The starting design was an antibody Fv modelled against an excisionase from Hyphomicrobiales. The binding effects described here were predictions, obtained by evaluating computer-generated structures of the interface, and nothing was measured.

Target sequence: MNTVQNDAVAYSVADAARVSGMGRSTVYNAISAGELKARKLGKRTVVLRTDLEEWLAGAPIYSAETKADCPANRAA

Starting design: VH: QVQLVQSGGGLVQPGGSLRVSCAASGFTFNDYSMDWVRQAPGKGFEWVGRSIFFGNRSTTEYAASVRGRFTISRHTSEDLLYLELNTVKTEDTAVYFCARLGPPGLVLGNNEESEAIWGQGTMVTVSS VL: DIQMTQSPSSVSASVGDRVIITCRASQGIDFELAWYQQKPGRAPRLLIYDADDLASGVPSRFSGRGSGTEFTLTINSLQPEDFATYYCQQEFGVPLTFGGGTKVEIK

Predicted complex (target, then binder):
């Protein structure tokens, strides 16, 4: 059973940085660049949990296999 | 009724351990950051740490003065917040408050009251 | 860490007086400042949040002002129940930090 009573939980920028493992400036830079949605609630800037999850899920996937296609430079 | 009710506390020797508890009611516990704040006798306040819920897990942050010695945790099905004090020092003597100090209100127009609330405080005395 | 400097440390005042308490932050904190009242043996009571928003049930003789680094709490027409210690607290960054307090005493 899925009882999702508060999927609209919001975080302060400081808390968003903590839960994402990023620095505060990194989160602000992502907001400024339009990569992470932010909202004003009165005087505060907040980040919705769902938008934070979407931003993190959009980060590039690191894989050793994607590195395996490095072009061979055989000029020598 | 939105409230935080604390229990535990008491006397502990230096180097010892103690747990204080905080029972939340009247609000959706897992949706809010929860804090511990302490006040030494006759002194001001010092923030101790914060528990932040993200997805189905809590993440914690600590003041430098207690990092590595104190642990904040939640029992989410029973709406309990814990502070475990380990390797305590005499300077840890204080009244410990649990508090909901997260952002006021909920985004998206939820009208649930979210103003800061504090527990009644729990005295911890570290003495030989 | 954001240091909060609160002044004065104490005030002797009479009922009906206007009391002004100042709080300065060591760096800009926008409007993210709260004011608390505390009586001996009690938990703090929220008075003002976001610098100038009055908390529920708080009388209108309390008001807050400021942004950035300079903030004030004003008590207009001090009442007998207002003799207490007052603290500012910044919510901009962790660690959360508090001012040193201002004790308002009866003259």
């Amino acid at each position: 059973m899925n009882t999702v009573q508060n999927d609209a939980v919001a975080y302060s920028v400081a808390d968003a940085a903590r839960v994402s493992g990023m620095g505060r400036s990194t989160v602000y830079n992502a907001i400024s660049a339009g990569e992470l949605k932010a909202r004003k609630l009165g005087k505060r800037t907040v980040v919705l949990r769902t938008d934070l999850e979407e931003w993190l899920a959009g980060a590039p996937i690191y894989s050793a296999e994607t590195k395996a296609d490095c072009p061979a430079n055989r000029a020598a | 009724q939105v409230q935080l009710v604390q229990s535990g506390g008491g006397l502990v020797q230096p180097g010892g351990s103690l747990r204080v508890s905080c029972a939340a009611s009247g609000f959706t516990f897992n949706d809010y950051s929860m804090d511990w704040v302490r006040q030494a006798p006759g002194k001001g306040f010092e923030w101790v740490g914060r528990s932040i819920f993200f997805g189905n897990r809590s993440t914690t942050e600590y003041a430098a003065s207690v990092r590595g010695r104190f642990t904040i945790s939640r029992h989410t099905s029973e709406d309990l917040l814990y502070l475990e004090l380990n390797t305590v020092k005499t300077e840890d003597t204080a009244v410990y408050f649990c508090a909901r100090l997260g952002p006021p209100g909920l985004v998206l127009g939820n009208n649930e009251e979210s103003e800061a609330i504090w527990g009644q405080g729990t005295m911890v005395t570290v003495s030989s | 860490d954001i240091q909060m400097t609160q002044s004065p440390s104490s005030v002797s005042a009479s009922v009906g007086d206007r009391v002004i308490i100042t709080c300065r932050a060591s760096q800009g904190i926008d409007f993210e400042l709260a004011w608390y009242q505390q009586k001996p043996g009690r938990a703090p009571r929220l008075l003002i949040y976001d610098a100038d928003d009055l908390a529920s049930g708080v009388p209108s003789r309390f008001s807050g002002r400021g942004s950035g680094t300079e903030f004030t709490l004003t008590i207009n027409s001090l009442q007998p129940e207002d003799f207490a210690t007052y603290y500012c607290q910044q919510e901009f960054g962790v660690p959360l930090t508090f001012g040193g307090g201002t004790k308002v005493e009866i003259k």

Residues were numbered sequentially along each chain. In CDR-H2, heavy I52 and F54 covered a largely hydrophobic surface around target Y11 and V19. Beside it, heavy R50 and E61 formed salt bridges with the helical target residues D15 and R18, respectively. CDR-H3 placed heavy P104 against target R44 and heavy V107 against target A10 and L48. The light chain met a basic patch, with light D50 and E91 pairing with target R44, and light D52 and D53 with target K43. At each step, a variant was compared with the parent sequence, meaning the best design up to that point.

The first step introduced heavy P104G/L106F in CDR-H3, and the variant outperformed the starting design in silico. The pose shifted. Heavy P104 had rested on target R44, whereas the glycine only grazed target A10. Heavy L106 had scarcely reached target L41, whereas the phenylalanine lay against A10, in a target strand. A freer backbone may have helped the larger hydrophobic side chain settle there, although the contributions were not separated. This variant became the parent sequence.

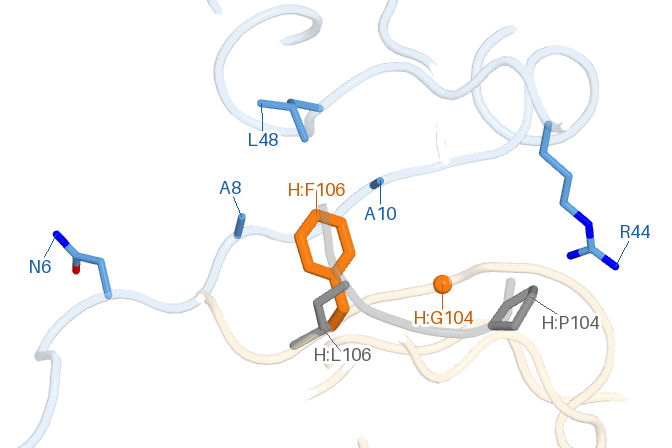
Heavy P104G/L106F near target A8, A10, R44 and L48, with old side chains in gray, new ones in orange and target residues in blue. The close-ups each come from a single predicted structure, whose polar contacts are dashed; a bond that most other predictions lack is treated as absent in the text.

With heavy I52V/G104R, computed binding went down. Heavy I52 in CDR-H2 had been in contact with target Y11, D15, R18 and V19, while heavy G104 had lain at the edge of target A10. The variant could not be placed reliably, so any explanation was tentative. Valine may have underfilled its site, or arginine may have been too bulky for the CDR-H3 loop. The parent sequence was kept.

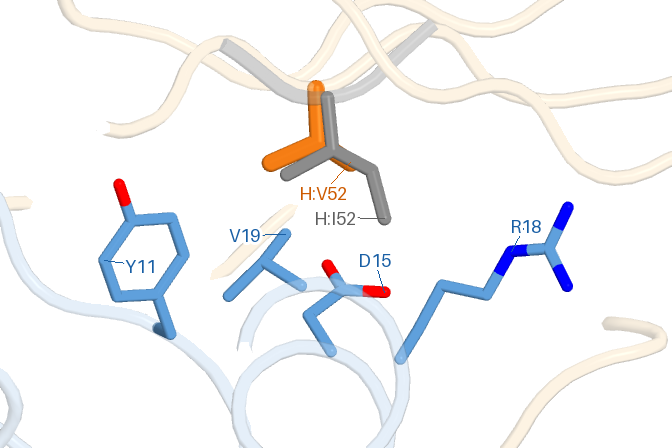
Heavy I52V with target Y11, D15, R18 and V19.

Heavy I52H/G105T underperformed in silico by a wide margin and was discarded. Again, no dependable pose emerged. Histidine put a polar ring where isoleucine had covered target Y11 and V19, and threonine added a branched side chain to a CDR-H3 position that had only brushed target A10. Either could have disturbed the fit.

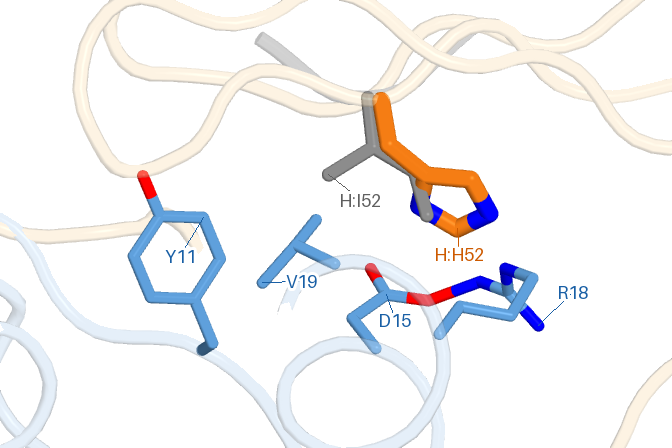
Heavy I52H beside target Y11, D15, R18 and V19, with the variant laid onto the earlier design's pose.

Light F92Y, in CDR-L3, left computed binding about level. Both aromatic residues lay against target R24 and hydrogen-bonded to it through the backbone, so the added hydroxyl appeared to offer little. A backbone hydrogen bond also appeared between heavy G105 and target D15, but the mutation was not adopted.

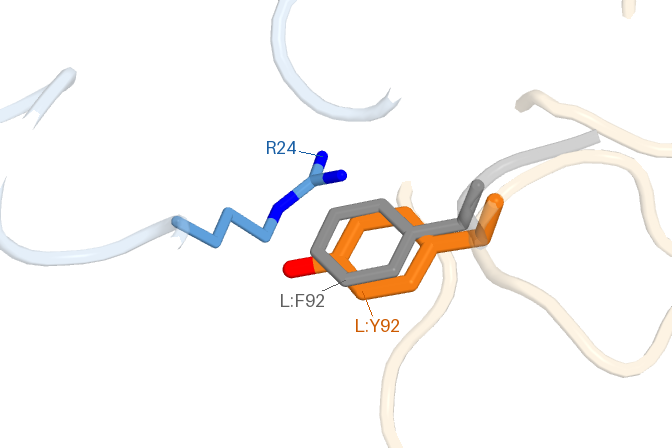
Light F92Y next to target R24.

The next step combined heavy F106Y with light E91I, and computed binding fell. In the parent sequence, heavy F106 sat on target A10, and light E91 in CDR-L3 formed a salt bridge with target R44. The variant's pose was too uncertain to interpret. A hydroxyl on a nonpolar surface and the removal of a complementary charge were both plausible costs, and neither mutation was retained.

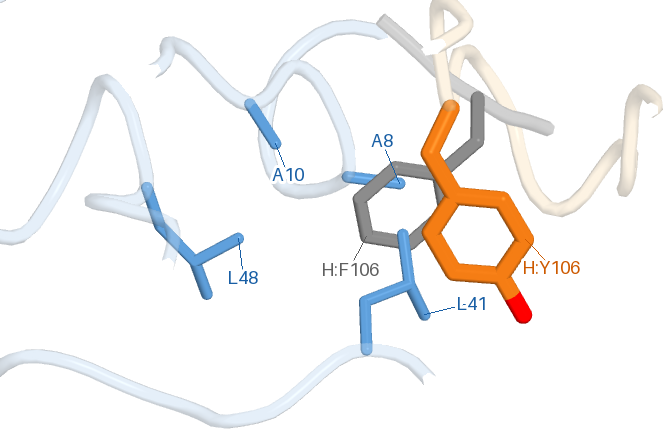
Heavy F106Y among target A8, A10, L41 and L48.

Heavy L108V, in CDR-H3, performed much like the parent sequence in silico. Leucine had made only glancing contact with target V4, D7 and A8. Valine nestled against target A8 and L41 and shared a main-chain hydrogen bond with A8. The closer fit brought no clear predicted gain, which the contacts did not explain, and the parent sequence stood.

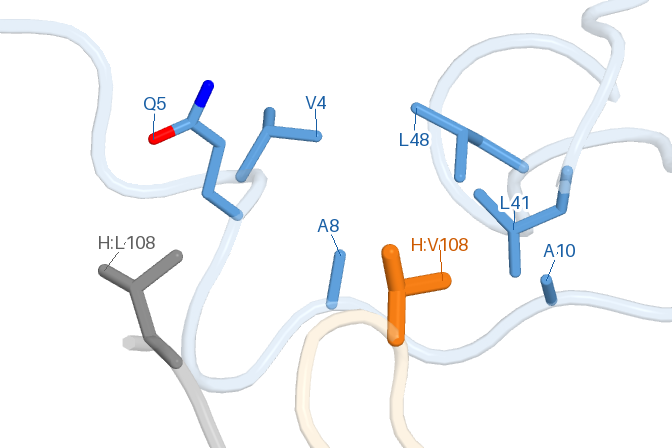
Heavy L108V near target V4, A8, A10, L41 and L48, with the old binder laid onto the new pose.

Pairing heavy D31E in CDR-H1 with light F31M in CDR-L1 sent computed binding down. The longer acid still touched target V9 but lost the aspartate's salt bridge with target R49. Methionine, like the phenylalanine before it, lay against target K43, though a flexible chain might cover a lysine less well than a flat ring. The loss could not be assigned to either mutation, and both were dropped.

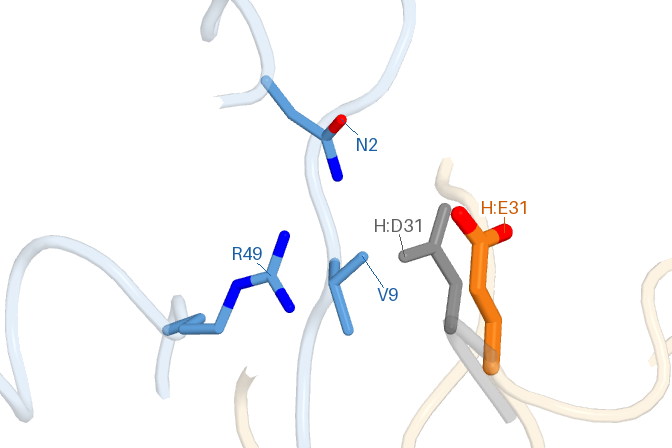
Heavy D31E with target N2, V9 and R49.

Light V94F, in CDR-L3, outperformed the parent sequence in silico. Valine had contacted target R18, and phenylalanine spanned both R18 and A14, about a helical turn away. The ring probably buried more of this helix face, where a small alanine left room for it. Heavy T59 also gained contact with target V19, and heavy G105 formed a backbone hydrogen bond to target D15. The mutation was carried forward.

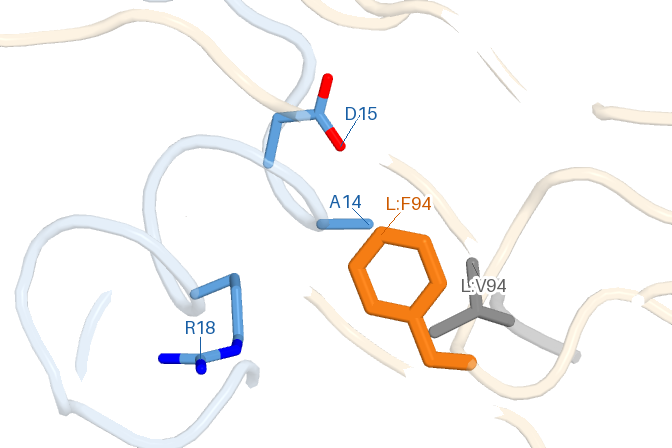
Light V94F beside target A14, D15 and R18.

When heavy G105M/L108V was introduced into CDR-H3, computed binding went up. Methionine preserved the backbone hydrogen bond to target D15 and added hydrophobic contact with target V9 and Y11. Valine kept the main-chain bond to target A8 that leucine had by then acquired, while exchanging contact with target L48 for L41. Heavy G104 gained a main-chain bond with target S12 as heavy P103 lost its bond to that residue. Because L108V alone had been neutral, methionine was the likelier contributor, although that comparison came from an earlier background. Both mutations entered the parent sequence.

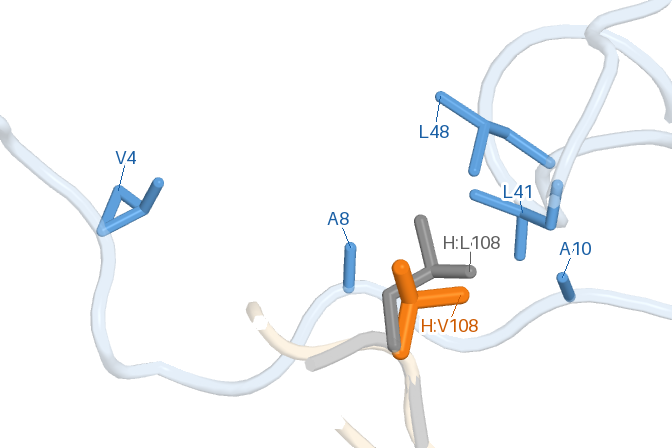
Heavy L108V among target V4, A8, A10, L41 and L48.

Heavy M105L together with light E32Y underperformed in silico and was set aside. Leucine reproduced the methionine's contacts with target V9, Y11 and D15. In CDR-L1, light E32 had formed a salt bridge with target R24, whereas tyrosine only skimmed target R24, R44 and T45. The lost charge pair was the most visible change, but a poorer fit of the branched leucine could not be excluded.

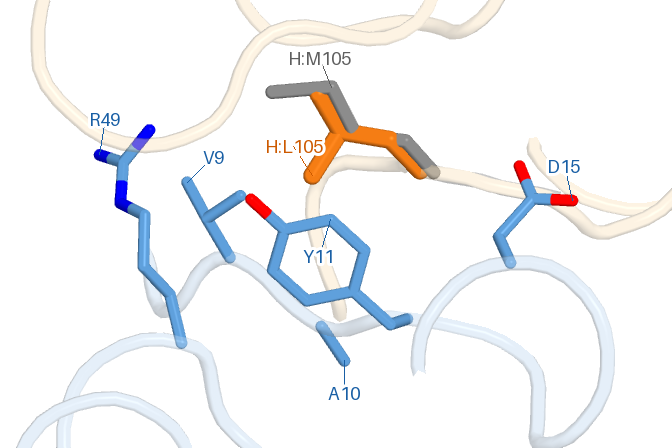
Heavy M105L with target V9, A10, Y11, D15 and R49.

Computed binding dropped sharply with heavy F54I and light D30E. The heavy F54 ring in CDR-H2 had reached target Y11, V19, R49, L52, E53 and L56, and isoleucine retained only V19. Heavy M105 also lost contact with target V9. Light residue 30, in CDR-L1, remained peripheral, grazing target R24 before and target Y28 afterwards. The vacated hydrophobic surface was therefore the more probable cause, and the parent sequence was unchanged.

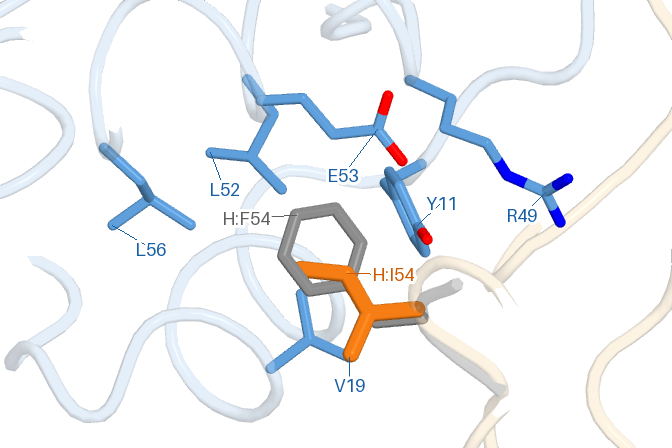
Heavy F54I facing target Y11, V19, R49, L52, E53 and L56.

Light F92Y was then tested in the updated parent sequence, and computed binding again held steady. Tyrosine kept the phenylalanine's packing and backbone bond with target R24, and this time added a further hydrogen bond to it. Such a bond may merely have replaced one with water. Phenylalanine was retained.

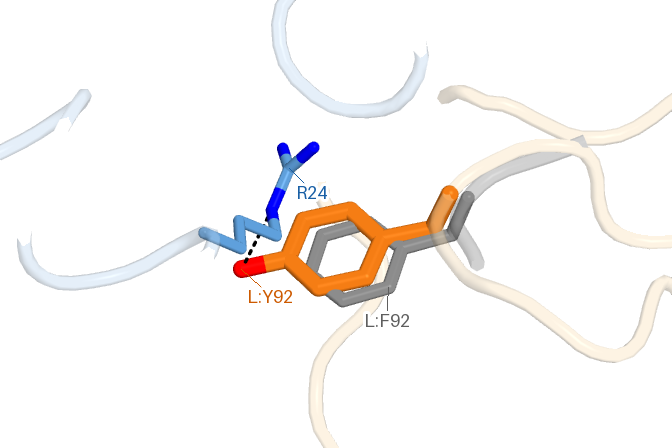
Light F92Y and target R24.

Heavy D31S made no appreciable difference in silico and was not taken up. Serine gave up the salt bridge with target R49 and most of the contact with target V9. The bridge thus appeared dispensable, which suggested that its loss alone had not caused the earlier decline with heavy D31E and light F31M.

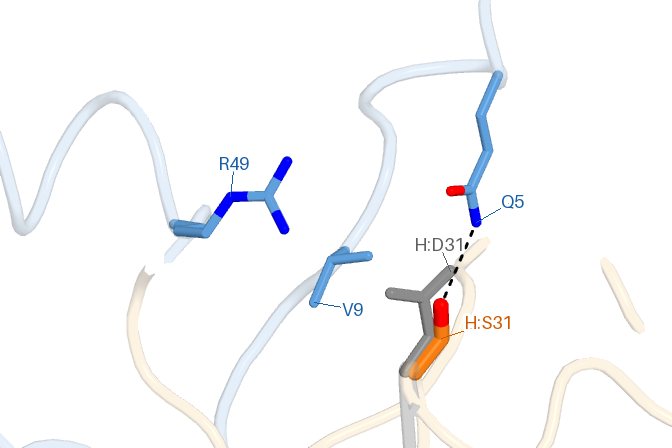
Heavy D31S near target Q5, V9 and R49.

A variant carrying heavy F106I and the reversion light F94V underperformed the parent sequence severely in silico. Isoleucine still met target A10 and L41 but lost V46, and its main-chain hydrogen bond moved from A10 to A8. Backbone bonds from heavy G104, M105 and V108 disappeared, suggesting that CDR-H3 had slipped out of register. Light V94 lost target R18 and hardly reached A14. The reversion undid an earlier predicted gain, so it probably shared responsibility. Both phenylalanines were kept.

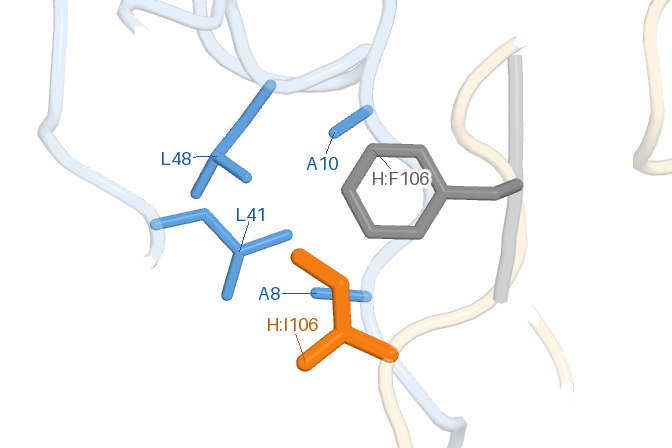
Heavy F106I near target A8, A10, L41 and L48, with the old binder laid onto the new pose.

Heavy G104H lowered computed binding and was rejected. Glycine had shared a main-chain hydrogen bond with target S12, whereas histidine made no stable contact with the target. The neighbouring heavy M105 also lost target V9, Y11 and D15, and a regained salt bridge between light E91 and target R44 did not compensate. A bulky side chain here seemed to prevent the loop's close approach, consistent with the earlier proline and arginine variants.

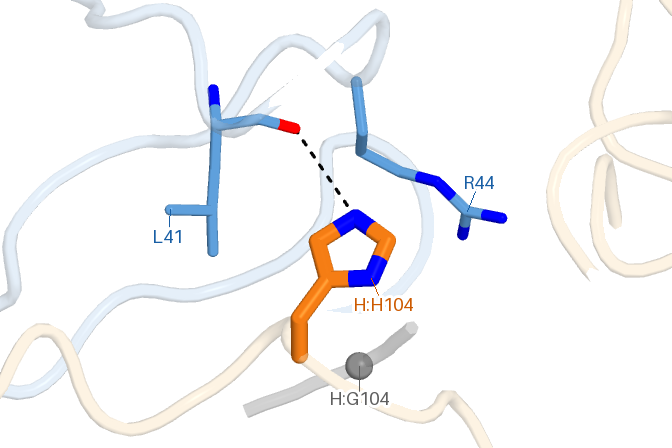
Heavy G104H with target L41 and R44, the old binder laid onto the new pose.

With heavy P103T, in CDR-H3, computed binding rose, and the mutation was accepted. Proline had leaned on target R44, which threonine hardly touched, but heavy G102 gained a backbone hydrogen bond to that arginine. Removing the proline ring may have freed the adjacent backbone to turn toward it. Heavy T59 gained contact with target V19, while heavy F54 lost target R49 and light F31 lost target R44. The salt bridge between light E32 and target R24 also disappeared, so it was apparently not essential.

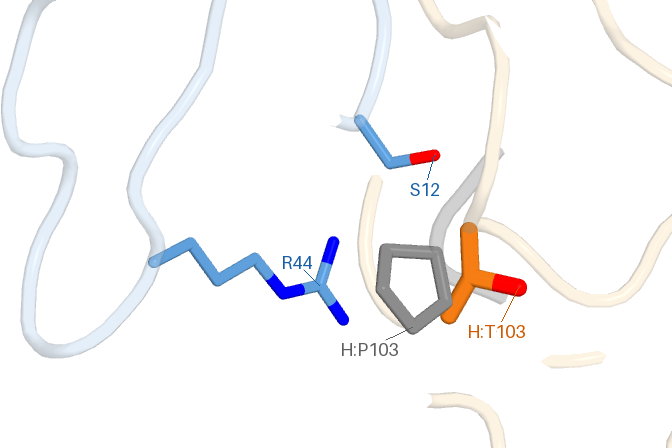
Heavy P103T near target S12 and R44.

The best design overall carried heavy P103T/P104G/G105M/L106F/L108V and light V94F. It far outperformed the starting design in silico, and its interface was predicted with confidence.

Final design: VH: QVQLVQSGGGLVQPGGSLRVSCAASGFTFNDYSMDWVRQAPGKGFEWVGRSIFFGNRSTTEYAASVRGRFTISRHTSEDLLYLELNTVKTEDTAVYFCARLGTGMFVVGNNEESEAIWGQGTMVTVSS VL: DIQMTQSPSSVSASVGDRVIITCRASQGIDFELAWYQQKPGRAPRLLIYDADDLASGVPSRFSGRGSGTEFTLTINSLQPEDFATYYCQQEFGFPLTFGGGTKVEIK

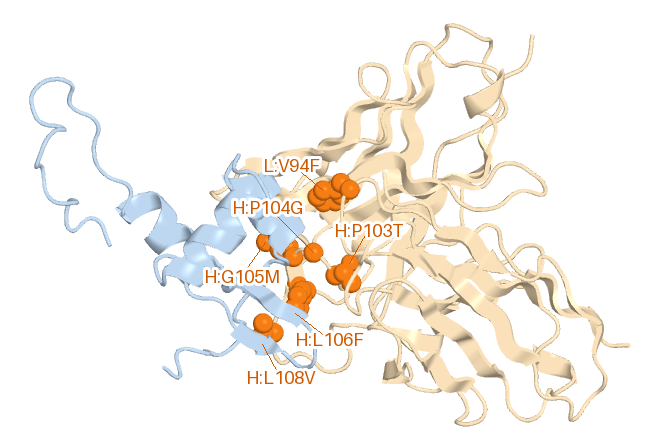
The whole final complex, with the target in pale blue, the binder in pale orange and side chains that differ from the start as orange spheres.

Taken together, the predictions favored a CDR-H3 whose backbone hydrogen-bonded along target A8, A10, S12 and D15, with glycine at heavy 104 and threonine over proline at heavy 103. Hydrophobic side chains completed this fit, with heavy M105 on target V9 and Y11, and heavy F106 on target A10, L41 and V46. Also favored were an aromatic ring at light 94 beside target A14, another at heavy 54 over target Y11, V19, L52 and L56, and isoleucine at heavy 52, although the evidence for heavy 52, 54, 105 and 106 came only from paired mutations. Complementary charges persisted throughout the comparison of start and finish, with heavy R50 facing target D15, heavy E61 facing target R18, and light D50, D52 and D53 facing target K43 and R44. The salt bridge at heavy 31 and a hydroxyl at light 92 mattered little. The predictions argued against bulk at heavy 104, against smaller or polar replacements at heavy 52, and against exchanging the rings at heavy 54, heavy 106 or light 94 for branched aliphatic side chains.